The target was a nucleotidyltransferase domain-containing protein from Mitsuokella multacida.

Target sequence: MKPKLPFLEGFIQDVKKIYGKDLKRMILFGSYARKEQTVDSDINIFVIVDDRLDSLKKKDNALYDASYELTLSSGVPVHPMAVSKTQFDKWKDVYPLYREVQKDGVVLYDADSRKDV

Starting nanobody, numbered sequentially along the chain: QVQLVESGGGLVQAGGSLRLSCAASGFTDGIVLTRWYRQAPGKEREWVAAIVTSSGTAYYADSVKGRFTISRDNAKNTVYLQMNSLKPEDTAVYYCNVLRRVGRVIYAKYWGQGTQVTVSA

Computed backbone of the complex, before any changes:
């Protein structure tokens, strides 16, 4: 039996608090997104933020602290990766990681969506 | 460079109890989470229980809630799994696993070699 994806809602709300209006998208990628995860798999979450790189980096510690709390409560290491929207849009068809996120990623949050969650 | 030794497995009748131990040694600073997994013959390894080192908060799989208790002895770097009301479906090799935080979002994972639990009908 493959490990189940833990409940991510609290982490999503924490990330929304960190970046506010600048948060554009959160995307699950890697083995959990492809449903290929094992007991040794980690959770990888791509976070697209409409902000400058230097401002984005100032919030990295808060992002990492939120992911640590999810790691403890879920028992699975959680690796967030924040990138600027400008950088993502510029390189999305070039960098292998950005292509993987677009191909296999599962959208967890989208600022252009009116979903309540 | 964390070594984990599980012990306490054995043969027990249904309804009985066992206490498993997971003793950690080596570079144990930074262990943040200790977990128990089990693997029955022909099945994939599955999570059973976890305990957070700093808070002692415990989590359990639904299949063992109310029957199993995880606890920690900080002085001995040892985590226990008390297994009560054992059922034949609890038969498995039980593995200890630790998550050691070596960076802000960098973790090392360590597995023990396992201890056999057999529950006879």
């Amino acid at each position: 039996m493959k490990p189940k994806l833990p409940f991510l809602e609290g982490f999503i709300q924490d990330v929304k608090k960190i970046y506010g209006k600048d948060l554009k998208r959160m995307i699950l990628f890697g083995s959990y997104a492809r449903k290929e995860q094992t007991v040794d798999s980690d959770i990888n979450i791509f976070v697209i933020v409409d902000d400058r790189l230097d401002s984005l980096k100032k919030k990295d510690n808060a992002l990492y602290d939120a992911s640590y709390e999810l790691t403890l409560s879920s028992g699975v290491p959680v690796h967030p990766m924040a990138v600027s929207k400008t950088q993502f849009d510029k390189w999305k068809d070039v960098y292998p990681l950005y292509r993987e996120v677009q191909k296999d990623g599962v959208v967890l949050y989208d600022a252009d969506s009116r979903k309540d969650v | 460079q964390v070594q984990l030794v599980e012990s306490g497995g054995g043969l027990v009748q249904a309804g009985g109890s066992l206490r498993l131990s997971c003793a950690a040694s080596g570079f144990t600073d930074g262990i943040v989470l200790t977990r128990w997994y089990r693997q029955a013959p022909g099945k994939e390894r599955e999570w059973v229980a976890a305990i957070v080192t700093s808070s002692g908060t415990a989590y359990y799989a639904d299949s063992v809630k109310g029957r199993f208790t995880i606890s920690r002895d900080n002085a001995k770097n040892t985590v226990y799994l008390q297994m009560n009301s054992l059922k034949p479906e609890d038969t498995a090799v039980y593995y200890c696993n630790v998550l050691r935080r070596v960076g802000r979002v960098i973790y090392a994972k360590y597995w023990g070699q396992g201890t056999q639990v057999t529950v006879s009908a």

All structures and changes in binding described here were predicted by computation, and none was measured.

## Variant 1: L33M

The swap L33M in CDR1 left predicted binding essentially unchanged. L33 had rested against the target's G75, and the more flexible methionine also reached L72. Elsewhere, binder W47 met target M1, while binder E44 lost its hydrogen bond to that residue and binder Y59 left target S73. Gains and losses may have cancelled, and the starting design remained the parent.

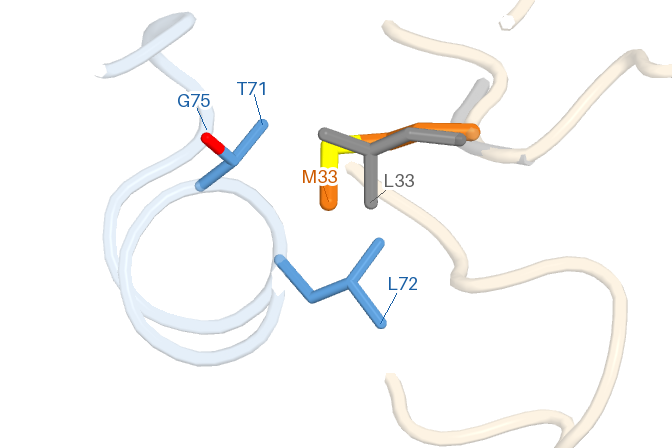
L33M near target T71, L72 and G75, with the old side chain gray, the new one orange and target residues blue. Here and below, any dashes link polar atoms that lie close in one sampled model; a bond that most other predictions lack is treated as absent in the text.

## Variant 2: Y59P

With Y59P in CDR2, the variant came out behind in the prediction. The tyrosine had lain against the target's S73, whereas proline made no lasting contact, and binder V52 also lost target L72. Proline's short reach and constrained backbone could both have contributed. The parent was kept.

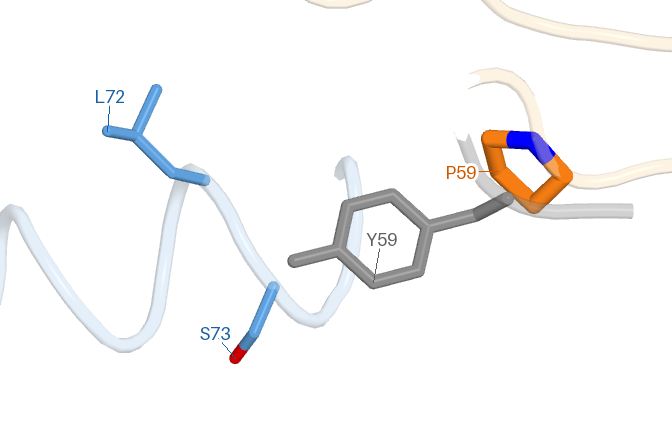
Y59P with target L72 and S73.

## Variant 3: Y107K

Y107K, in CDR3, was predicted to bind far worse and was dropped. The tyrosine had nestled among the target's Y68, T71, P77 and H79, but with lysine the complex could not be modelled reliably. A narrow, charged chain was probably a poor substitute for a broad ring among these largely cyclic side chains.

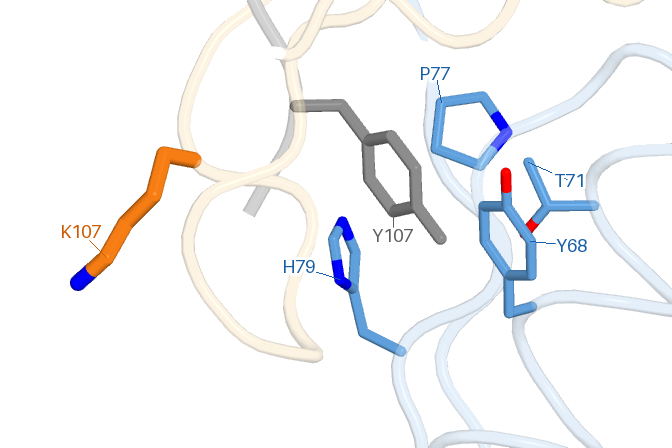
Y107K with target Y68, T71, P77 and H79.

## Variant 4: L99Y, Y107L and K109H

Combining L99Y, Y107L and K109H in CDR3 gave a variant far inferior by the score, and it was discarded. No dependable binding arrangement emerged. In the parent, L99 and Y107 both touched target P77, as did K109, which also formed a salt bridge with target D42 and a hydrogen bond to the backbone of D40. The swaps disturbed this whole cluster, so their effects could not be separated.

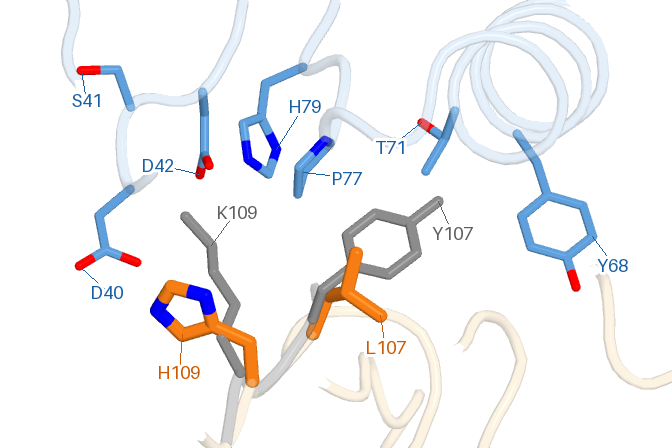
Y107L and K109H laid onto the parent's pose, with target D40, D42, Y68, P77 and H79.

## Variant 5: R104F

The modelled interface deteriorated with R104F in CDR3. Arginine had touched the target's N61 and Y64 and formed a salt bridge with D65. Phenylalanine retained only Y64, suggesting that a ring could not compensate for the lost reach and positive charge. R104 stayed.

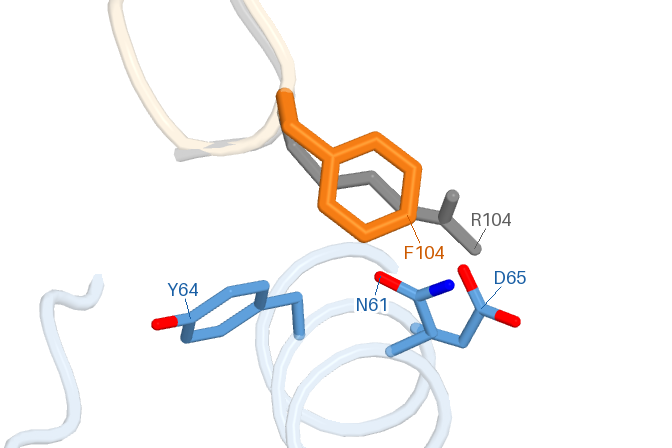
R104F with target N61, Y64 and D65.

## Variant 6: V32M, Y59G and R104G

V32M, Y59G and R104G together came out far behind in the prediction and were not retained. The binder's placement became uncertain. The glycines removed side chains that had met target S73 and D65, while methionine replaced a compact CDR1 valine lying against target Y68 and L72. Any of these changes could have mattered.

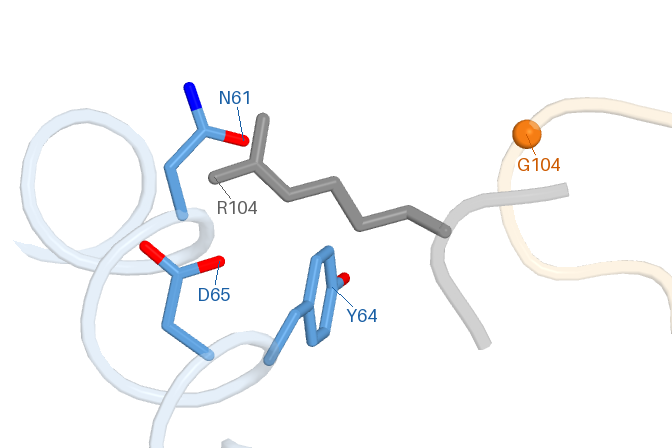
R104G laid onto the parent's pose, with target N61, Y64 and D65.

## Variant 7: R35L

The CDR1 swap R35L was predicted to bind better, and this variant became the parent. Arginine had touched the target's G75 and hydrogen-bonded to its backbone, whereas leucine only grazed it. The contacts therefore did not explain the gain. One possibility was that a bulky, charged group cost more in this spot than its hydrogen bond repaid.

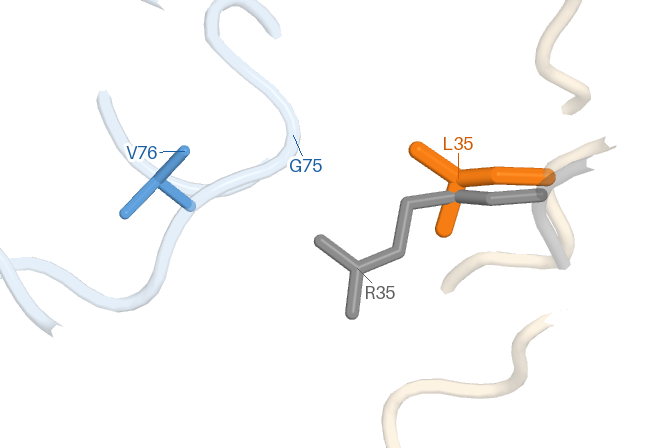
R35L with target G75 and V76.

## Variant 8: Y59H, R104V and K109T

A variant carrying Y59H, R104V and K109T was far inferior to the new parent by the score and was set aside. It had no trustworthy docked structure. Besides altering the ring beside target S73, it removed the positive charges paired with target D65 and D42. Losing those salt bridges was a plausible cause, though no swap was isolated.

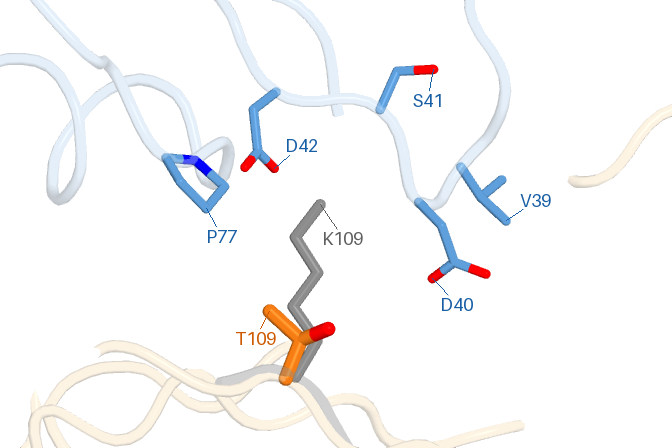
K109T laid onto the parent's pose, with target D40, D42 and P77.

## Variant 9: L35Q, L99I and R104K

With L35Q, L99I and R104K, the modelled interface improved, and all three were carried forward. Glutamine restored the hydrogen bond to the target's G75 backbone without arginine's charge. Isoleucine kept the contact with target P77, and lysine preserved those with N61 and Y64 and the salt bridge to D65. The restored bond was the most visible difference, but the gain belonged to the combination.

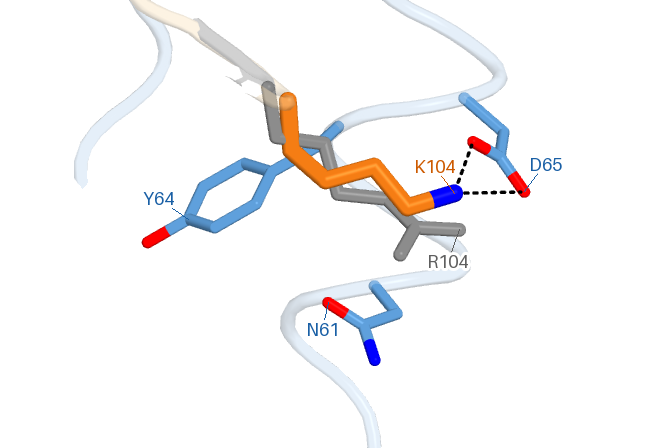
R104K with target N61, Y64 and D65.

## Variant 10: Q35T

Q35T put the variant far behind in the prediction, so glutamine remained. Threonine lost both the hydrogen bond and the steady contact with target G75. Since leucine had been acceptable without that bond, its absence was unlikely to be the whole explanation. Threonine's shorter, beta-branched shape may have filled the space poorly.

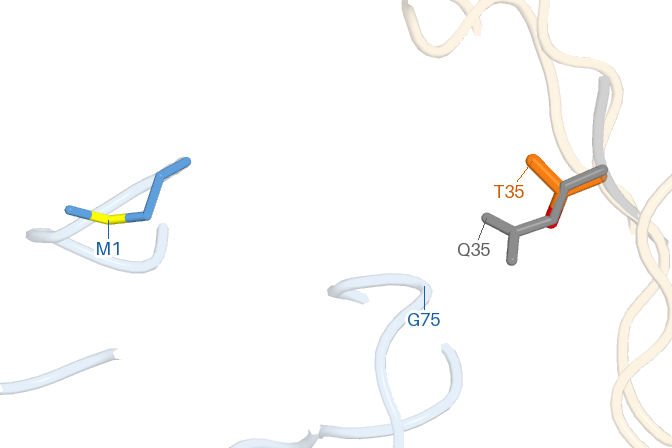
Q35T with target M1 and G75.

## Variant 11: Y107L

Y107L, this time alone, was predicted to bind far worse and was rejected. Tyrosine's fit among target Y68, T71, P77 and H79 gave way to a complex that could not be placed with confidence. Leucine is uncharged, so the earlier result with lysine probably reflected more than charge: the site appeared to need tyrosine's size and shape.

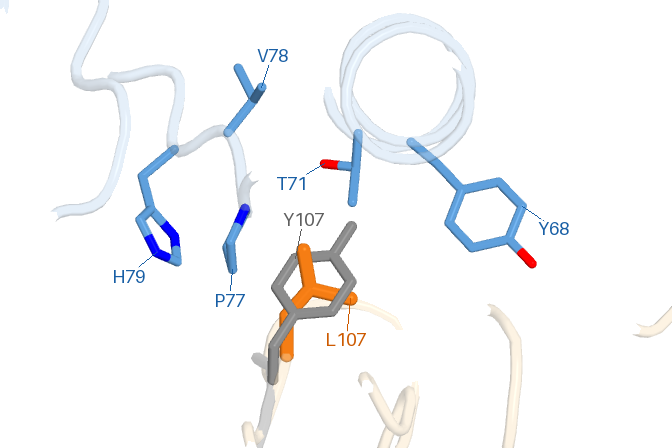
Y107L with target Y68, T71, P77 and H79.

## Variant 12: K104N

By the score, K104N was inferior, and lysine was kept. Asparagine still touched the target's Y64 but lost N61 and the salt bridge to D65, just as phenylalanine had. That such different neutral residues behaved alike pointed to a need for a long, positive side chain.

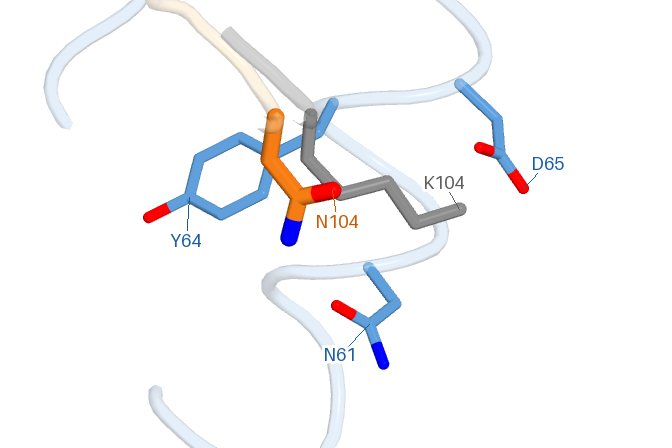
K104N with target N61, Y64 and D65.

## Variant 13: L33I, Y59D and Y107K

The modelled interface deteriorated sharply with L33I, Y59D and Y107K, leaving the parent in place. The binder shifted, and K107 found no stable partner. I33 touched target L72 instead of G75, which binder Q35 also lost. D59 gave up tyrosine's contacts with target F7 and S73, kept M1 and hydrogen-bonded to the K2 backbone. Binder W47 and A50 also found new contacts at the target's N-terminus. Y107K was the likeliest cause, given its earlier effect alone.

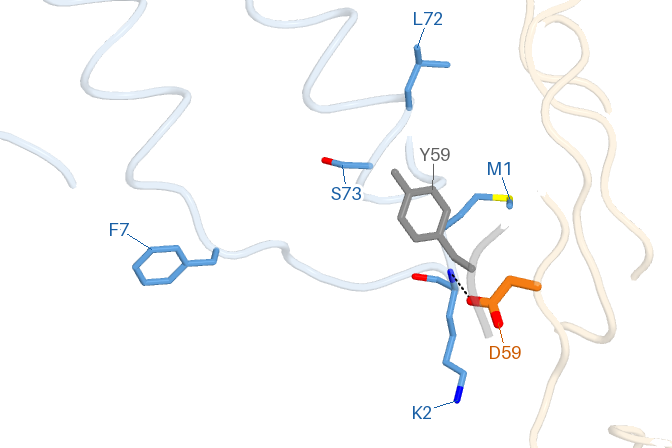
Y59D with target M1, K2, F7 and S73.

## Variant 14: Q35R, K104R and I106L

Q35R, K104R and I106L came out far behind in the prediction and were not adopted. R35 kept the hydrogen bond to target G75 but fitted less closely against it. R104 reproduced lysine's contacts, and neither residue at binder position 106 steadily engaged the target. Binder W47 lost target M1, while L33 gained target T71. These modest changes did not account for so large a drop, although it agreed with the earlier benefit of replacing R35.

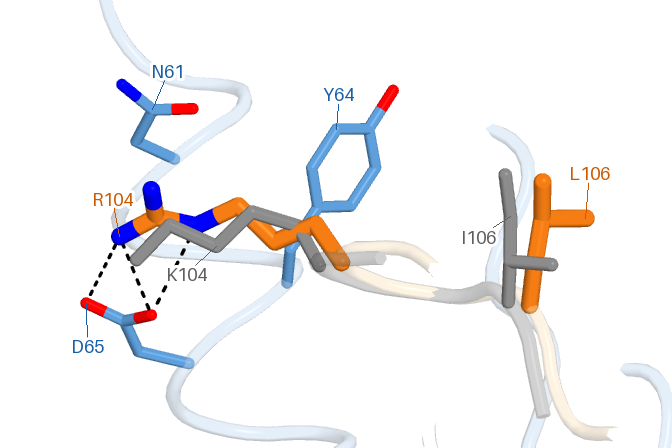
K104R and I106L with target N61, Y64 and D65.

## Variant 15: V105N

V105N in CDR3 was superior by the score and became the parent. Valine had touched the target's Y64 and made a backbone hydrogen bond to H79. Asparagine kept these and added hydrogen bonds to H79 and the backbone of P80. Its amide, able both to donate and to accept, apparently satisfied polar groups that valine could not.

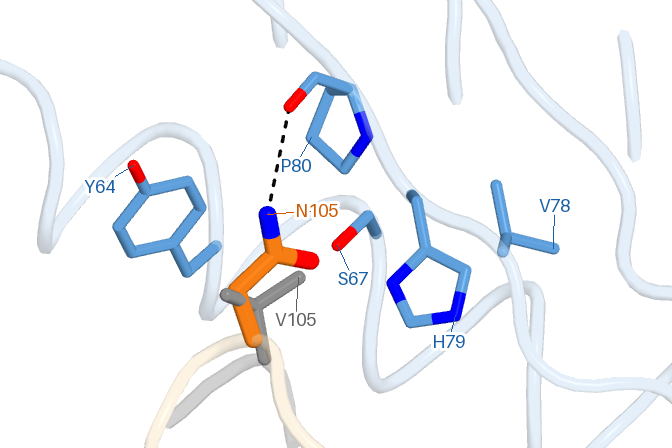
V105N with target Y64, H79 and P80.

## Variant 16: V32T, I99M and N105D

The combination of V32T, I99M and N105D was predicted to bind worse and went no further. T32 held target Y68 but lost L72, while M99 extended beyond P77 to T71 and V76. D105 kept the bonds to target H79 but lost the one to P80, as expected of a carboxylate that cannot donate to a backbone carbonyl. The losses may have outweighed methionine's extra reach, but individual effects were unresolved.

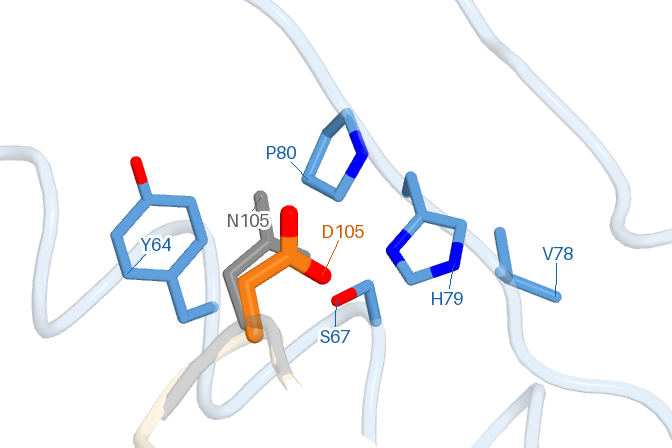
N105D with target Y64, H79 and P80.

## Variant 17: R101A

After R101A in CDR3, the modelled interface deteriorated, so arginine was retained. In this parent it formed a salt bridge with target D65 and lay against Y68, and alanine did neither. Binder K104 also lost target Y64, and N105 lost its bond to target P80, suggesting that R101 helped position the rest of the loop.

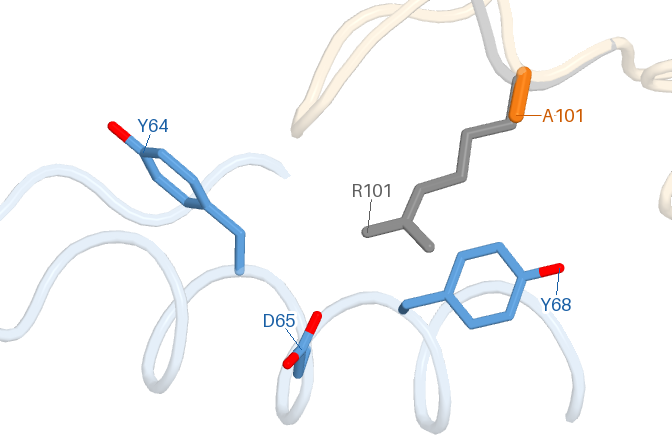
R101A with target Y64, D65 and Y68.

## Variant 18: L33P

L33P proved far inferior by the score and was discarded. Leucine's contacts with target L72 and G75 disappeared, and the binder moved. Its V32 left target Y68 and L72, and its R45 left target V39, while V52 and I99 found new partners. Because methionine had been tolerated here, proline probably lacked the necessary reach or distorted CDR1.

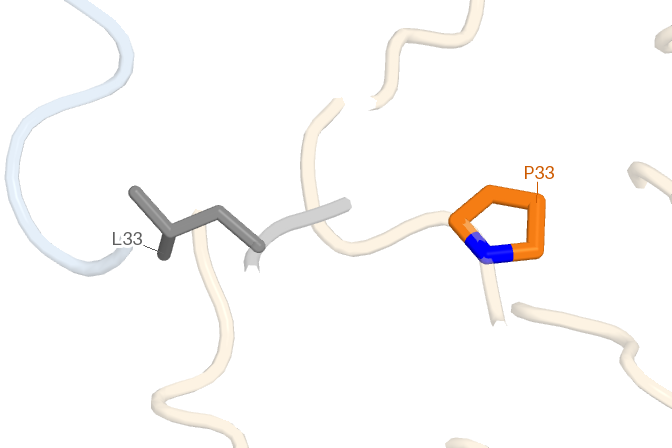
L33P, with the parent laid onto the variant's pose and no target residue near enough to draw.

## Variant 19: Y107M

With Y107M, predicted binding was far worse, and the parent stood. Methionine touched the target's Y68 and P77 but missed T71 and H79. Binder N105 lost its hydrogen bonds to target H79, and Y59 left target S73, while new contacts from binder I99 and K109 evidently did not compensate. The tyrosine seemed to support its neighbors as well as fill its own site.

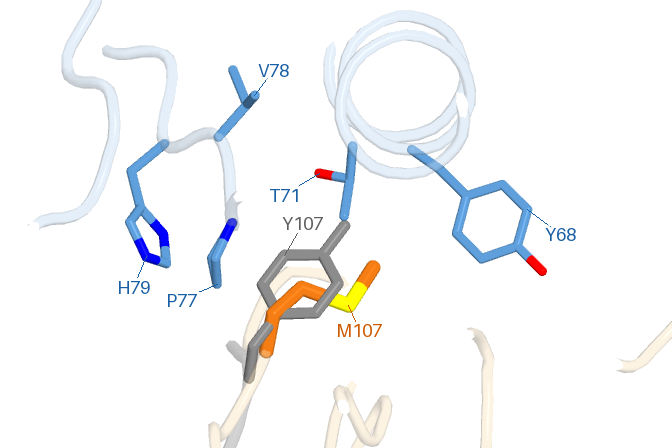
Y107M with target Y68, T71, P77 and H79.

## What the predictions favored

The best design was variant 15, which differed from the start by R35Q, L99I, R104K and V105N. It was predicted to bind far better than the starting nanobody, with a confidently modelled interface.

Final sequence: QVQLVESGGGLVQAGGSLRLSCAASGFTDGIVLTQWYRQAPGKEREWVAAIVTSSGTAYYADSVKGRFTISRDNAKNTVYLQMNSLKPEDTAVYYCNVIRRVGKNIYAKYWGQGTQVTVSA

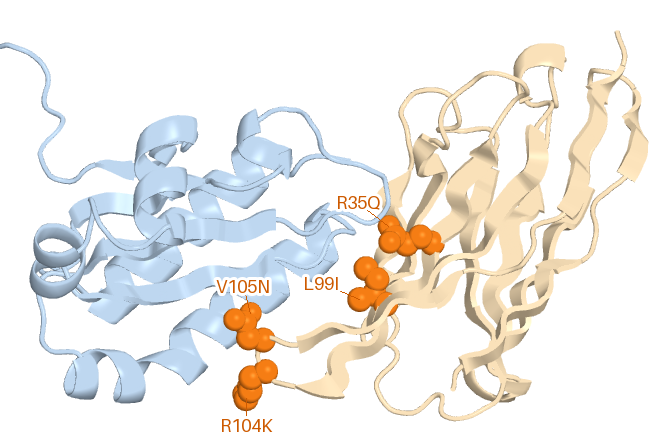
The final complex, with the target pale blue, the binder pale orange and side chains that differ from the start shown as orange spheres.

The predictions placed most weight on CDR3. They favored tyrosine at binder position 107, among target Y68, T71, P77 and H79, and long, positive side chains at 101 and 104, facing target D65. At 105 they preferred asparagine, whose amide bonded to target H79 and P80. Binder K109 paired with target D42, and I99 lay against target P77, though neither position was tested alone.

Around target L72, S73 and G75, the predictions favored leucine or methionine at binder position 33 and the existing tyrosine at 59. At 35, a neutral residue of moderate length did best, either glutamine, as in the best design, or leucine. The changes to avoid were lysine, leucine or methionine at 107, loss of the positive charge at 101 or 104, proline at 33 or 59, and threonine or a return to arginine at 35.